The target is a DNA-binding protein of the MmcQ/YjbR family from Oscillospiraceae, possibly a single domain of a longer chain.

Target sequence: MTKEEYLEFCGNLGGAVLDSPFSDDFESVVARHSAGRKWFALVMKLGEKWVVNLKCEPLEADFLRKIYEGVIPAYHMNKTHWNTVFLDSDVPRAEIERMTLASFALTEKKIRTGKNREILPK

The binder is a 65-residue miniprotein with three helices.

Starting design: QEETKEEKKERIREEYERFLDEQEDLSDEEFADLLDFLSYRFIEKIGDEEAAKEFVERLKELRNQ

Co-folded model of the target and the binder:
């Protein structure tokens, strides 16, 4: 998956906005929720390669690192909750998209109705 | 004119503070994750661990104010 394809995927998510907030790193792109502006994906270069940093449930994060060469513990983040995923690797596009959607859900603003997890737009 | 090291540090502090301040309803865990991220980036870009520690403490103060 190319960087451009990944950013297009994020930009087409309902409720996502792309941003370049770091003037010292023009190539990095942050995907964040339109509501509340929490980030869920950071696209950046690691060496010569494009990666995305994604939030992940700890047990699933450990599992994915064992399955895919292209999934490693997050480079500059909490390694328990975040993975670094190489966009051009053994990780299929569908898996990158699934991991991105999982990160989006994990960073979504929660509704405080007990055990019910609803975004109830109407 | 050429930006000084101190001017670069201040520009980066402002950018990172804005990035953090824009995010609504951060939990304590989410805030801590962002502090770690921003601290690491600060050290990487500036090369000054003490300045990064001071910046992190300033952000904690602002949150608790």
């Amino acid at each position: 998956m190319t960087k451009e394809e990944y950013l297009e995927f994020c930009g087409n998510l309902g409720g996502a906005v792309l941003d370049s907030p770091f003037s010292d790193d023009f190539e990095s792109v942050v995907a964040r929720h339109s509501a509340g502006r929490k980030w869920f994906a950071l696209v950046m270069k690691l060496g010569e390669k494009w990666v995305v940093n994604l939030k992940c449930e700890p047990l699933e994060a450990d599992f994915l690192r064992k399955i895919y060469e292209g999934v490693i513990p997050a480079y500059h983040m909490n390694k328990t909750h975040w993975n670094t995923v190489f966009l051009d690797s053994d990780v299929p596009r569908a898996e990158i998209e699934r991991m991105t959607l999982a990160s989006f859900a994990l960073t979504e603003k929660k509704i405080r109705t007990g055990k019910n997890r609803e975004i109830l737009p109407k | 004119q050429e930006e000084t090291k101190e001017e670069k540090k201040e520009r980066i502090r402002e950018e990172y503070e804005r990035f953090l301040d824009e995010q609504e309803d951060l939990s304590d865990e989410e805030f801590a994750d962002l502090l770690d991220f921003l601290s690491y980036r600060f050290i990487e870009k500036i090369g000054d661990e003490e300045a990064a520690k001071e910046f992190v403490e300033r952000l904690k103060e602002l949150r608790n104010q």

The site on the target combines strand residues, including V30, R32, L42, K55 and W82, with loops that carry P21 to D25, G36 to W39 and H76 to N78. The binder meets it with helix 1, helix 2 and the loop between them. Every structure and outcome here comes from computation, not from a laboratory measurement. Each round applies one or more swaps to the working design, the best so far.

## Round 1: position 40

In our computational screen, Y40→Q is predicted to leave binding about unchanged. On binder helix 2, glutamine rests against target H76 as tyrosine does, suggesting that this contact needs no aromatic ring. The starting design remains the working design.

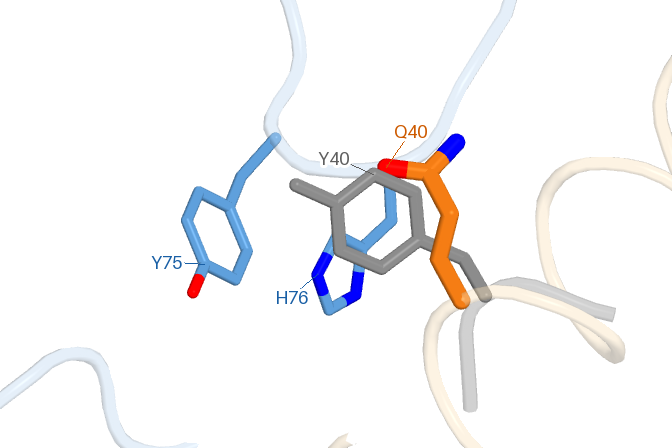
Y40→Q beside target Y75 and H76, with the old side chain gray, the new one orange and the target's residues blue. Throughout, dashed lines are the polar contacts of just the one model drawn; the discussion ignores those that don't recur across predictions.

## Round 2: along helix 2

As far as predicted binding goes, E29→G + L34→M + F37→Y + L38→H is very detrimental. No reliable bound structure emerges, so only the old contacts can guide us. Binder E29 hydrogen-bonds to target H81, L34 lies against target W39, and F37 against target F22, L42 and M77. Adding polar groups at 37 and 38, near this greasy patch, may be costly. We keep none of the swaps.

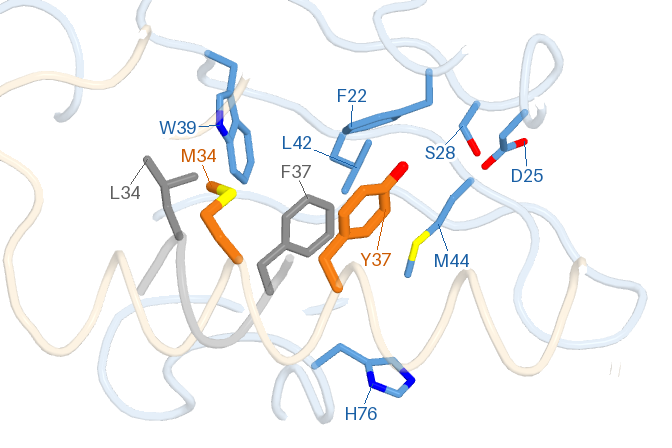
F37→Y and L34→M near target F22, W39 and L42.

## Round 3: helices 1 and 2

Bearing Y16→R + E22→R + E30→I + K45→L, the binder is predicted to bind far less strongly, and its placement becomes uncertain. In the working design, binder E22 forms salt bridges with target R32 and R37, and binder E30 with target K38. Reversing one charge and erasing the other plausibly suits this basic region poorly, though no swap is tested alone. The set is dropped.

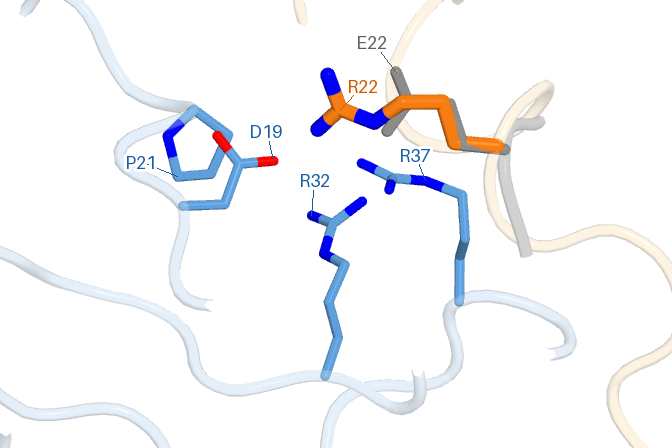
E22→R, laid onto the earlier design's pose, near target D19, R32 and R37.

## Round 4: charges on helix 2

For D33→H + R41→E + E44→R, predicted binding is much lower, with no dependable pose. Binder R41 normally pairs with target D24 and D25, so a glutamate there could turn attraction into repulsion. Binder D33, which touches target N78, may also matter, while E44 has no stable partner. The working design stands.

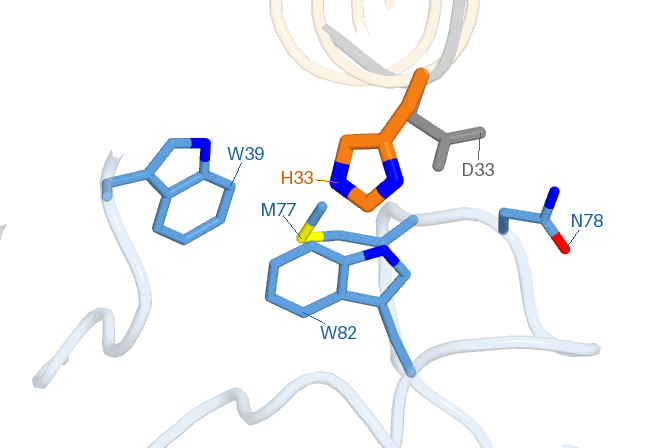
D33→H, laid onto the earlier design's pose, near target N78 and W82.

## Round 5: position 40

The predicted affinity conferred by Y40→N roughly equals that of the working design. Asparagine stays against target H76 and adds a hydrogen bond to its backbone, while binder E44 reaches target Y75 and H76. These extra contacts bring no clear gain, and the tyrosine stays.

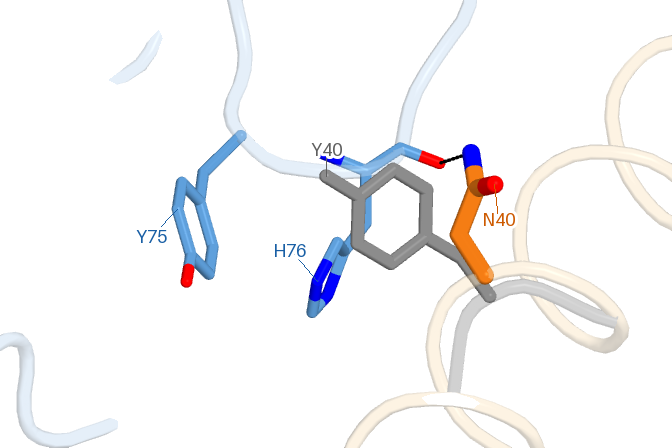
Y40→N beside target Y75 and H76.

## Round 6: the loop and helix 2

Our screen predicts that D25→Y + E29→H + D33→L + K45→H greatly weakens binding. The variant cannot be placed with confidence. Binder D25 bonds to target K38 through its backbone, which tyrosine could in principle also do, so the old contacts offer no simple explanation. Losing three acidic side chains against a partly basic site is one possibility. Nothing carries forward.

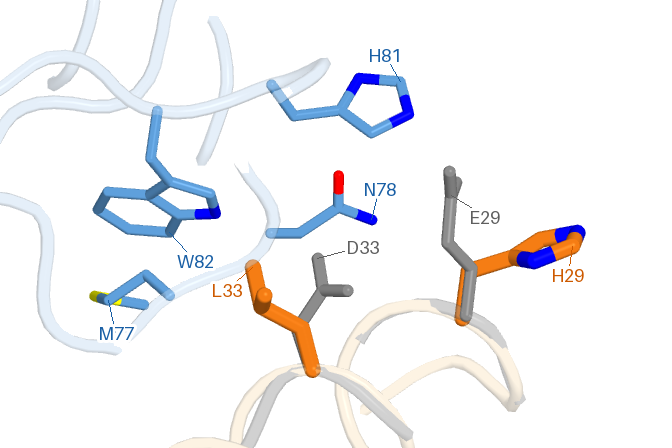
E29→H and D33→L, laid onto the earlier design's pose, near target N78, H81 and W82.

## Round 7: helices 2 and 3

For binding the target, E29→Q + L34→T + E61→K + L62→K is predicted to be beneficial. Binder T34 hydrogen-bonds to target W39, where leucine only packed, and Q29 trades a hydrogen bond to target H81 for simple contact. Binder L38 also settles onto target F22, and R41 onto target D25. The helix 3 lysines make no lasting contact with the target.

A tryptophan's ring NH is a good partner for a hydroxyl, so T34 is a plausible contributor, though it is not isolated. All four swaps enter the working design.

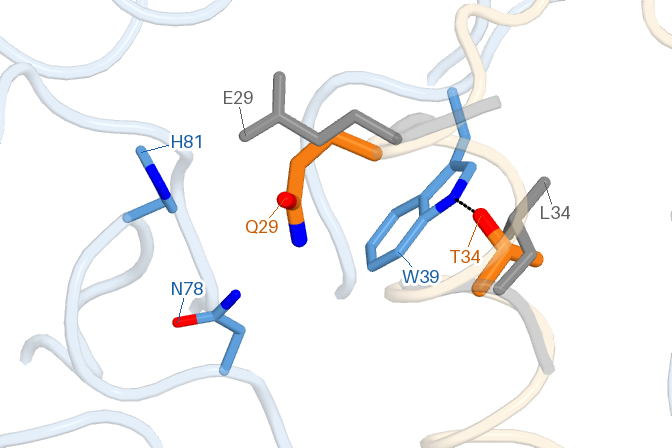
E29→Q and L34→T near target W39, N78 and H81.

## Round 8: across the binding face

With R11→Y + Q23→H + F37→H + L38→M, the binder is expected to bind far less strongly, and no trustworthy pose is found. The swaps disturb binder R11's hydrogen bond to target S23, binder Q23's hold on target R37 to W39, and the F37 and L38 pair against target F22. Histidine, smaller and more polar than phenylalanine, may cover that patch poorly. We discard the set.

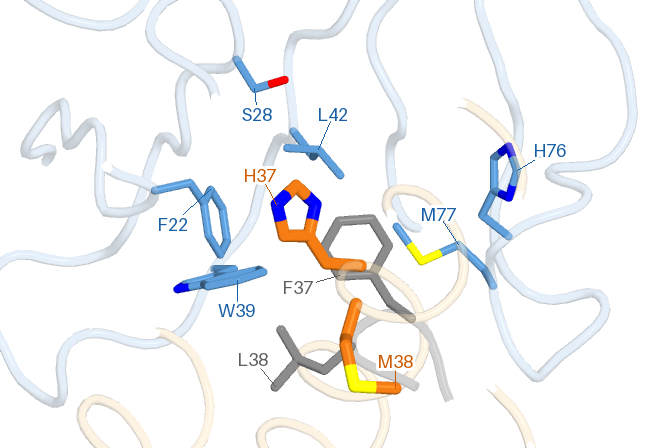
F37→H and L38→M near target F22, W39, L42 and M77.

## Round 9: positions 11, 26, 30 and 40

For R11→F + L26→Q + E30→R + Y40→M, computed binding is much lower, and the docking is unreliable. Binder E30 now bridges target K38 and K55, so arginine would bring a positive charge between lysines. Binder L26's packing on target K38 and R11's bond to target S23 are also at stake. Charge repulsion is a reasonable but unproven cause. The working design is unchanged.

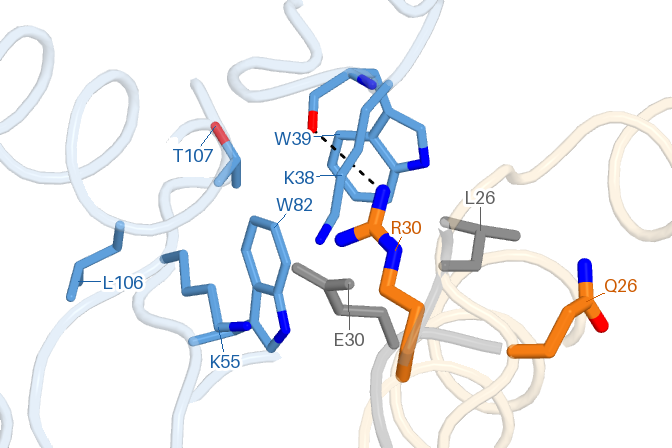
E30→R and L26→Q near target K38, W39 and K55.

## Round 10: position 44

The modelled affinity with E44→D about matches that of the working design. On helix 2, glutamate only grazes target H76, and the shorter aspartate has no persistent contact. Binder R41 also loses its packing on target D25, at no evident cost. Position 44 appears peripheral, and glutamate stays.

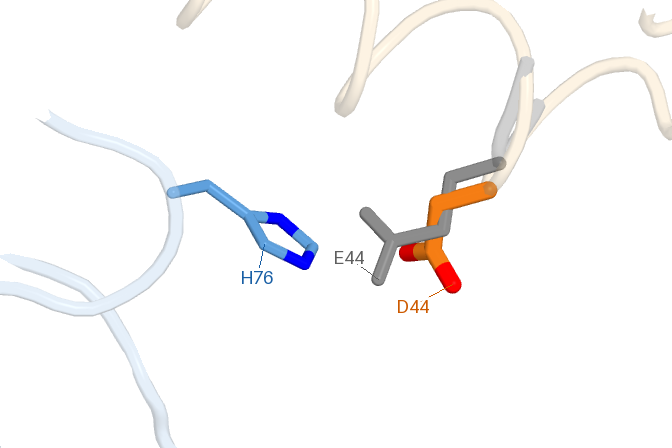
E44→D near target H76.

## Round 11: positions 19, 36 and 37

In the screen, F19→P + D36→K + F37→Y is predicted to weaken binding. There is no convincing pose to inspect. Binder F19 normally spreads across target P21, F22, V30, R32 and W39. Proline would give up that broad surface and could bend helix 1. Binder F37 gains a hydroxyl in the same variant and D36, at the fringe of target H76, reverses charge, so the cause stays open. None is retained.

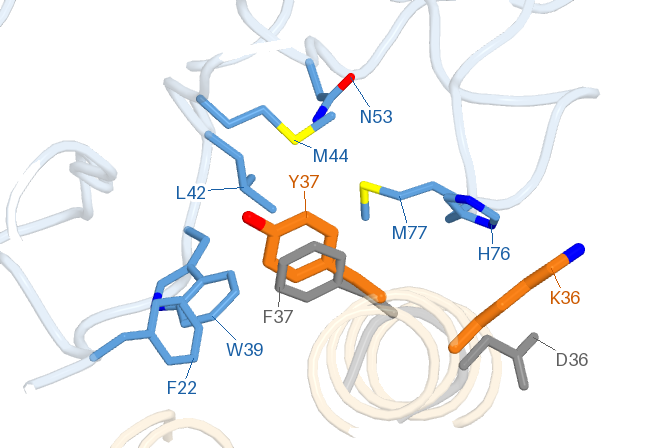
F37→Y and D36→K near target F22, L42, H76 and M77.

## Round 12: late helix 2

Where predicted binding is concerned, Y40→N + R41→K + K45→L is beneficial. Binder N40 again bonds to the backbone of target H76. K41 keeps the contact with target F22 and the salt bridge to target D25 but releases target D24, which now pairs with binder R11. L45 rests on target D24 as lysine did, and binder E15 gains contact with target F22.

Y40→N alone was neutral in an earlier background, so the gain may come from the other swaps or the combination. All three join the working design.

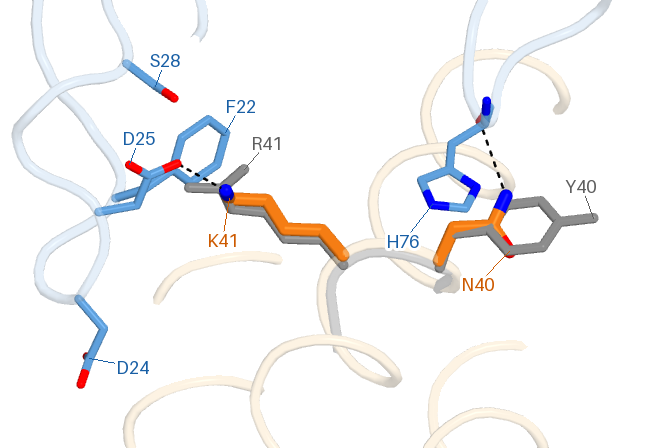
R41→K and Y40→N near target F22, D24, D25 and H76.

## Round 13: positions 11, 15 and 37

Carrying R11→Y + E15→K + F37→K, the binder is predicted to bind much less strongly, with no credible placement. Binder R11 and E15 both hydrogen-bond to target S23, and R11 also pairs with target D24. Lysine at 15 might seem suited to that nearby acid, but the set also removes R11's charge and puts a charge into F37's hydrophobic seat. We leave these swaps behind.

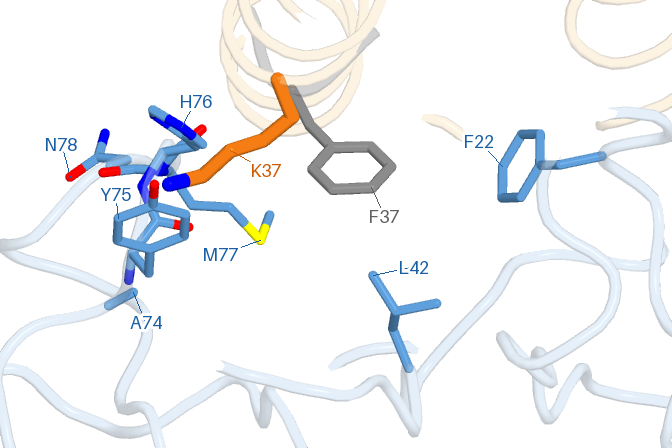
F37→K, laid onto the earlier design's pose, near target F22, L42 and M77.

## Round 14: positions 16, 27 and 63

For Y16→S + S27→T + R63→Y, predicted binding is higher. On helix 1, serine still touches target F22, and binder I12 now joins it. Binder F19 leaves target F22 and gains a backbone hydrogen bond to target R32, while binder E22 takes over from Q23 in packing on target R37. Neither T27 in the loop nor Y63 on helix 3 holds a regular target contact.

Removing the bulky tyrosine may let helix 1 reseat, although the swaps are not separated. This variant becomes the working design.

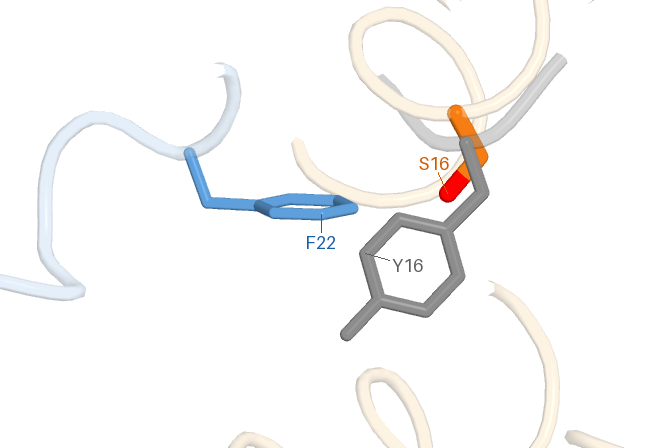
Y16→S beside target F22.

## Round 15: positions 15, 19 and 37

The predicted affinity conferred by E15→K + F19→Y + F37→Y falls far below that of the working design. Binder K15 bonds to the backbone of target P21, giving up glutamate's bonds to target S23. Y19 finds hydrogen bonds to target D19, S20 and P21 but leaves target V30. Y37 slips off target F22 and V30 toward H76 and M77, and binder T34 loses its bond to target W39.

The new polar contacts apparently do not repay the disturbed packing and lost bonds. The swaps are set aside.

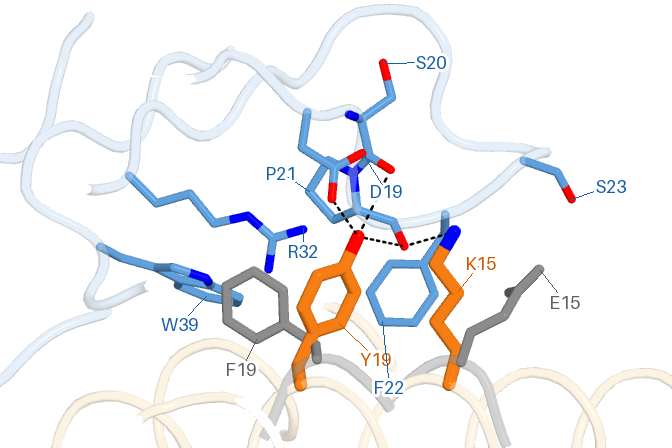
F19→Y and E15→K near target D19, P21, F22, S23 and R32.

## Round 16: positions 18, 25 and 33

Our screen predicts that R18→W + D25→Y + D33→L sharply weakens binding, and the bound arrangement is uncertain. By now binder D25 forms a salt bridge with target K109, and D33 hydrogen-bonds to target W82, while R18 has no fixed partner. Replacing both acids, as also happened in round 6, probably forfeits useful polar pairing. The working design stays.

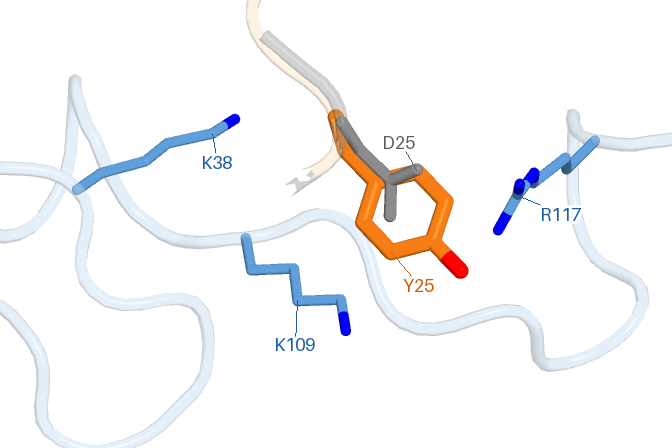
D25→Y, laid onto the earlier design's pose, near target K38, K109 and R117.

## Round 17: helix 1 and the loop

In terms of predicted binding, R11→E + E22→G + E24→W is strongly detrimental. Binder E11 keeps the hydrogen bond to target S23 but faces target D24 with a like charge. G22 loses the salt bridges to target R32 and R37. W24 merely brushes target G36, without the backbone bond to it or the bridge to target K109. Each swap breaks a charge pair, which likely explains the loss, and none is kept.

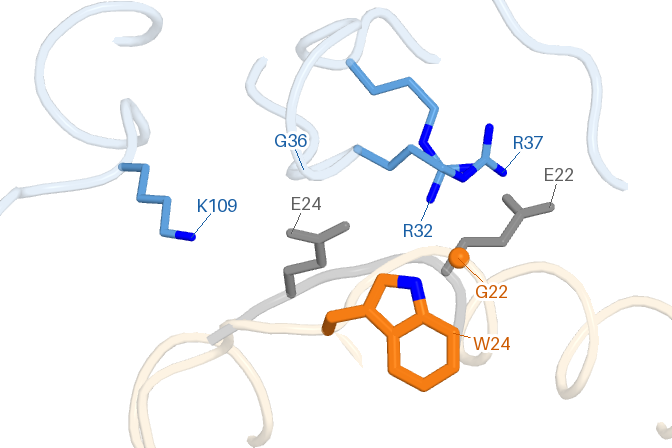
E22→G and E24→W near target R32, G36, R37 and K109.

## Round 18: position 34

Bearing T34→S, the binder is predicted to bind more strongly. Serine keeps the hydrogen bond to target W39. Nearby on helix 2, binder D33 gains a salt bridge with target K55 and F37 reaches target P21, although E44 approaches the like-charged target E27. This swap stands alone, so the gain belongs to it. Shedding a methyl group may let the helix sit closer. S34 is carried forward.

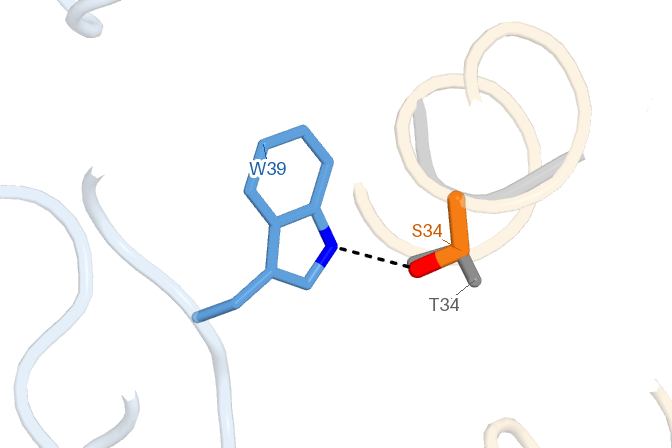
T34→S beside target W39.

## The resulting design

The round 18 variant is the best overall, with a confidently modelled interface and far better predicted binding than the start. It carries Y16→S + S27→T + E29→Q + L34→S + Y40→N + R41→K + K45→L + E61→K + L62→K + R63→Y.

Final design: QEETKEEKKERIREESERFLDEQEDLTDQEFADSLDFLSNKFIELIGDEEAAKEFVERLKKKYNQ

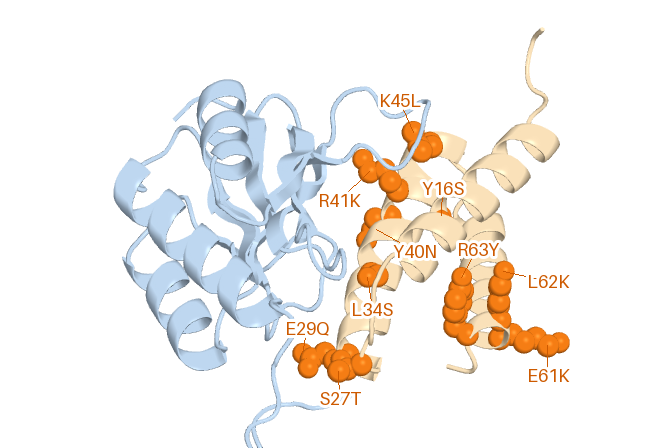
The whole final complex, with the target pale blue, the binder pale orange and side chains that differ from the start as orange spheres.

## What this target wants

The predictions favor phenylalanines at binder positions 19 and 37, covering the hydrophobic surface formed by target P21, F22, V30, W39 and L42, with binder I12 and L38 supporting them on target F22. Beside this core, they favor a small hydroxyl at 34 for target W39, with serine ahead of threonine. This is the only gain traced to a single swap.

Around the core, the favored charges complement the target's. Binder E22, E24, E30 and D33 meet target R32 and R37, K109, K38 and K55, respectively. Binder K8, R11 and K41 meet target D24 and D25, while R11 and E15 hydrogen-bond to target S23. Position 40 accepts tyrosine, glutamine or asparagine against target H76, and 44 accepts either acid. Serine at 16 and leucine at 45 fit well, though each arrived with other swaps.

Most warnings rest on grouped swaps, many without a reliable pose. Within that limit, the predictions favor avoiding polar or charged replacements for binder F19 and F37, even tyrosine, avoiding bulky substitutes for the acids at 24, 25 and 33, and avoiding charge reversals at 11, 22, 30 and 41.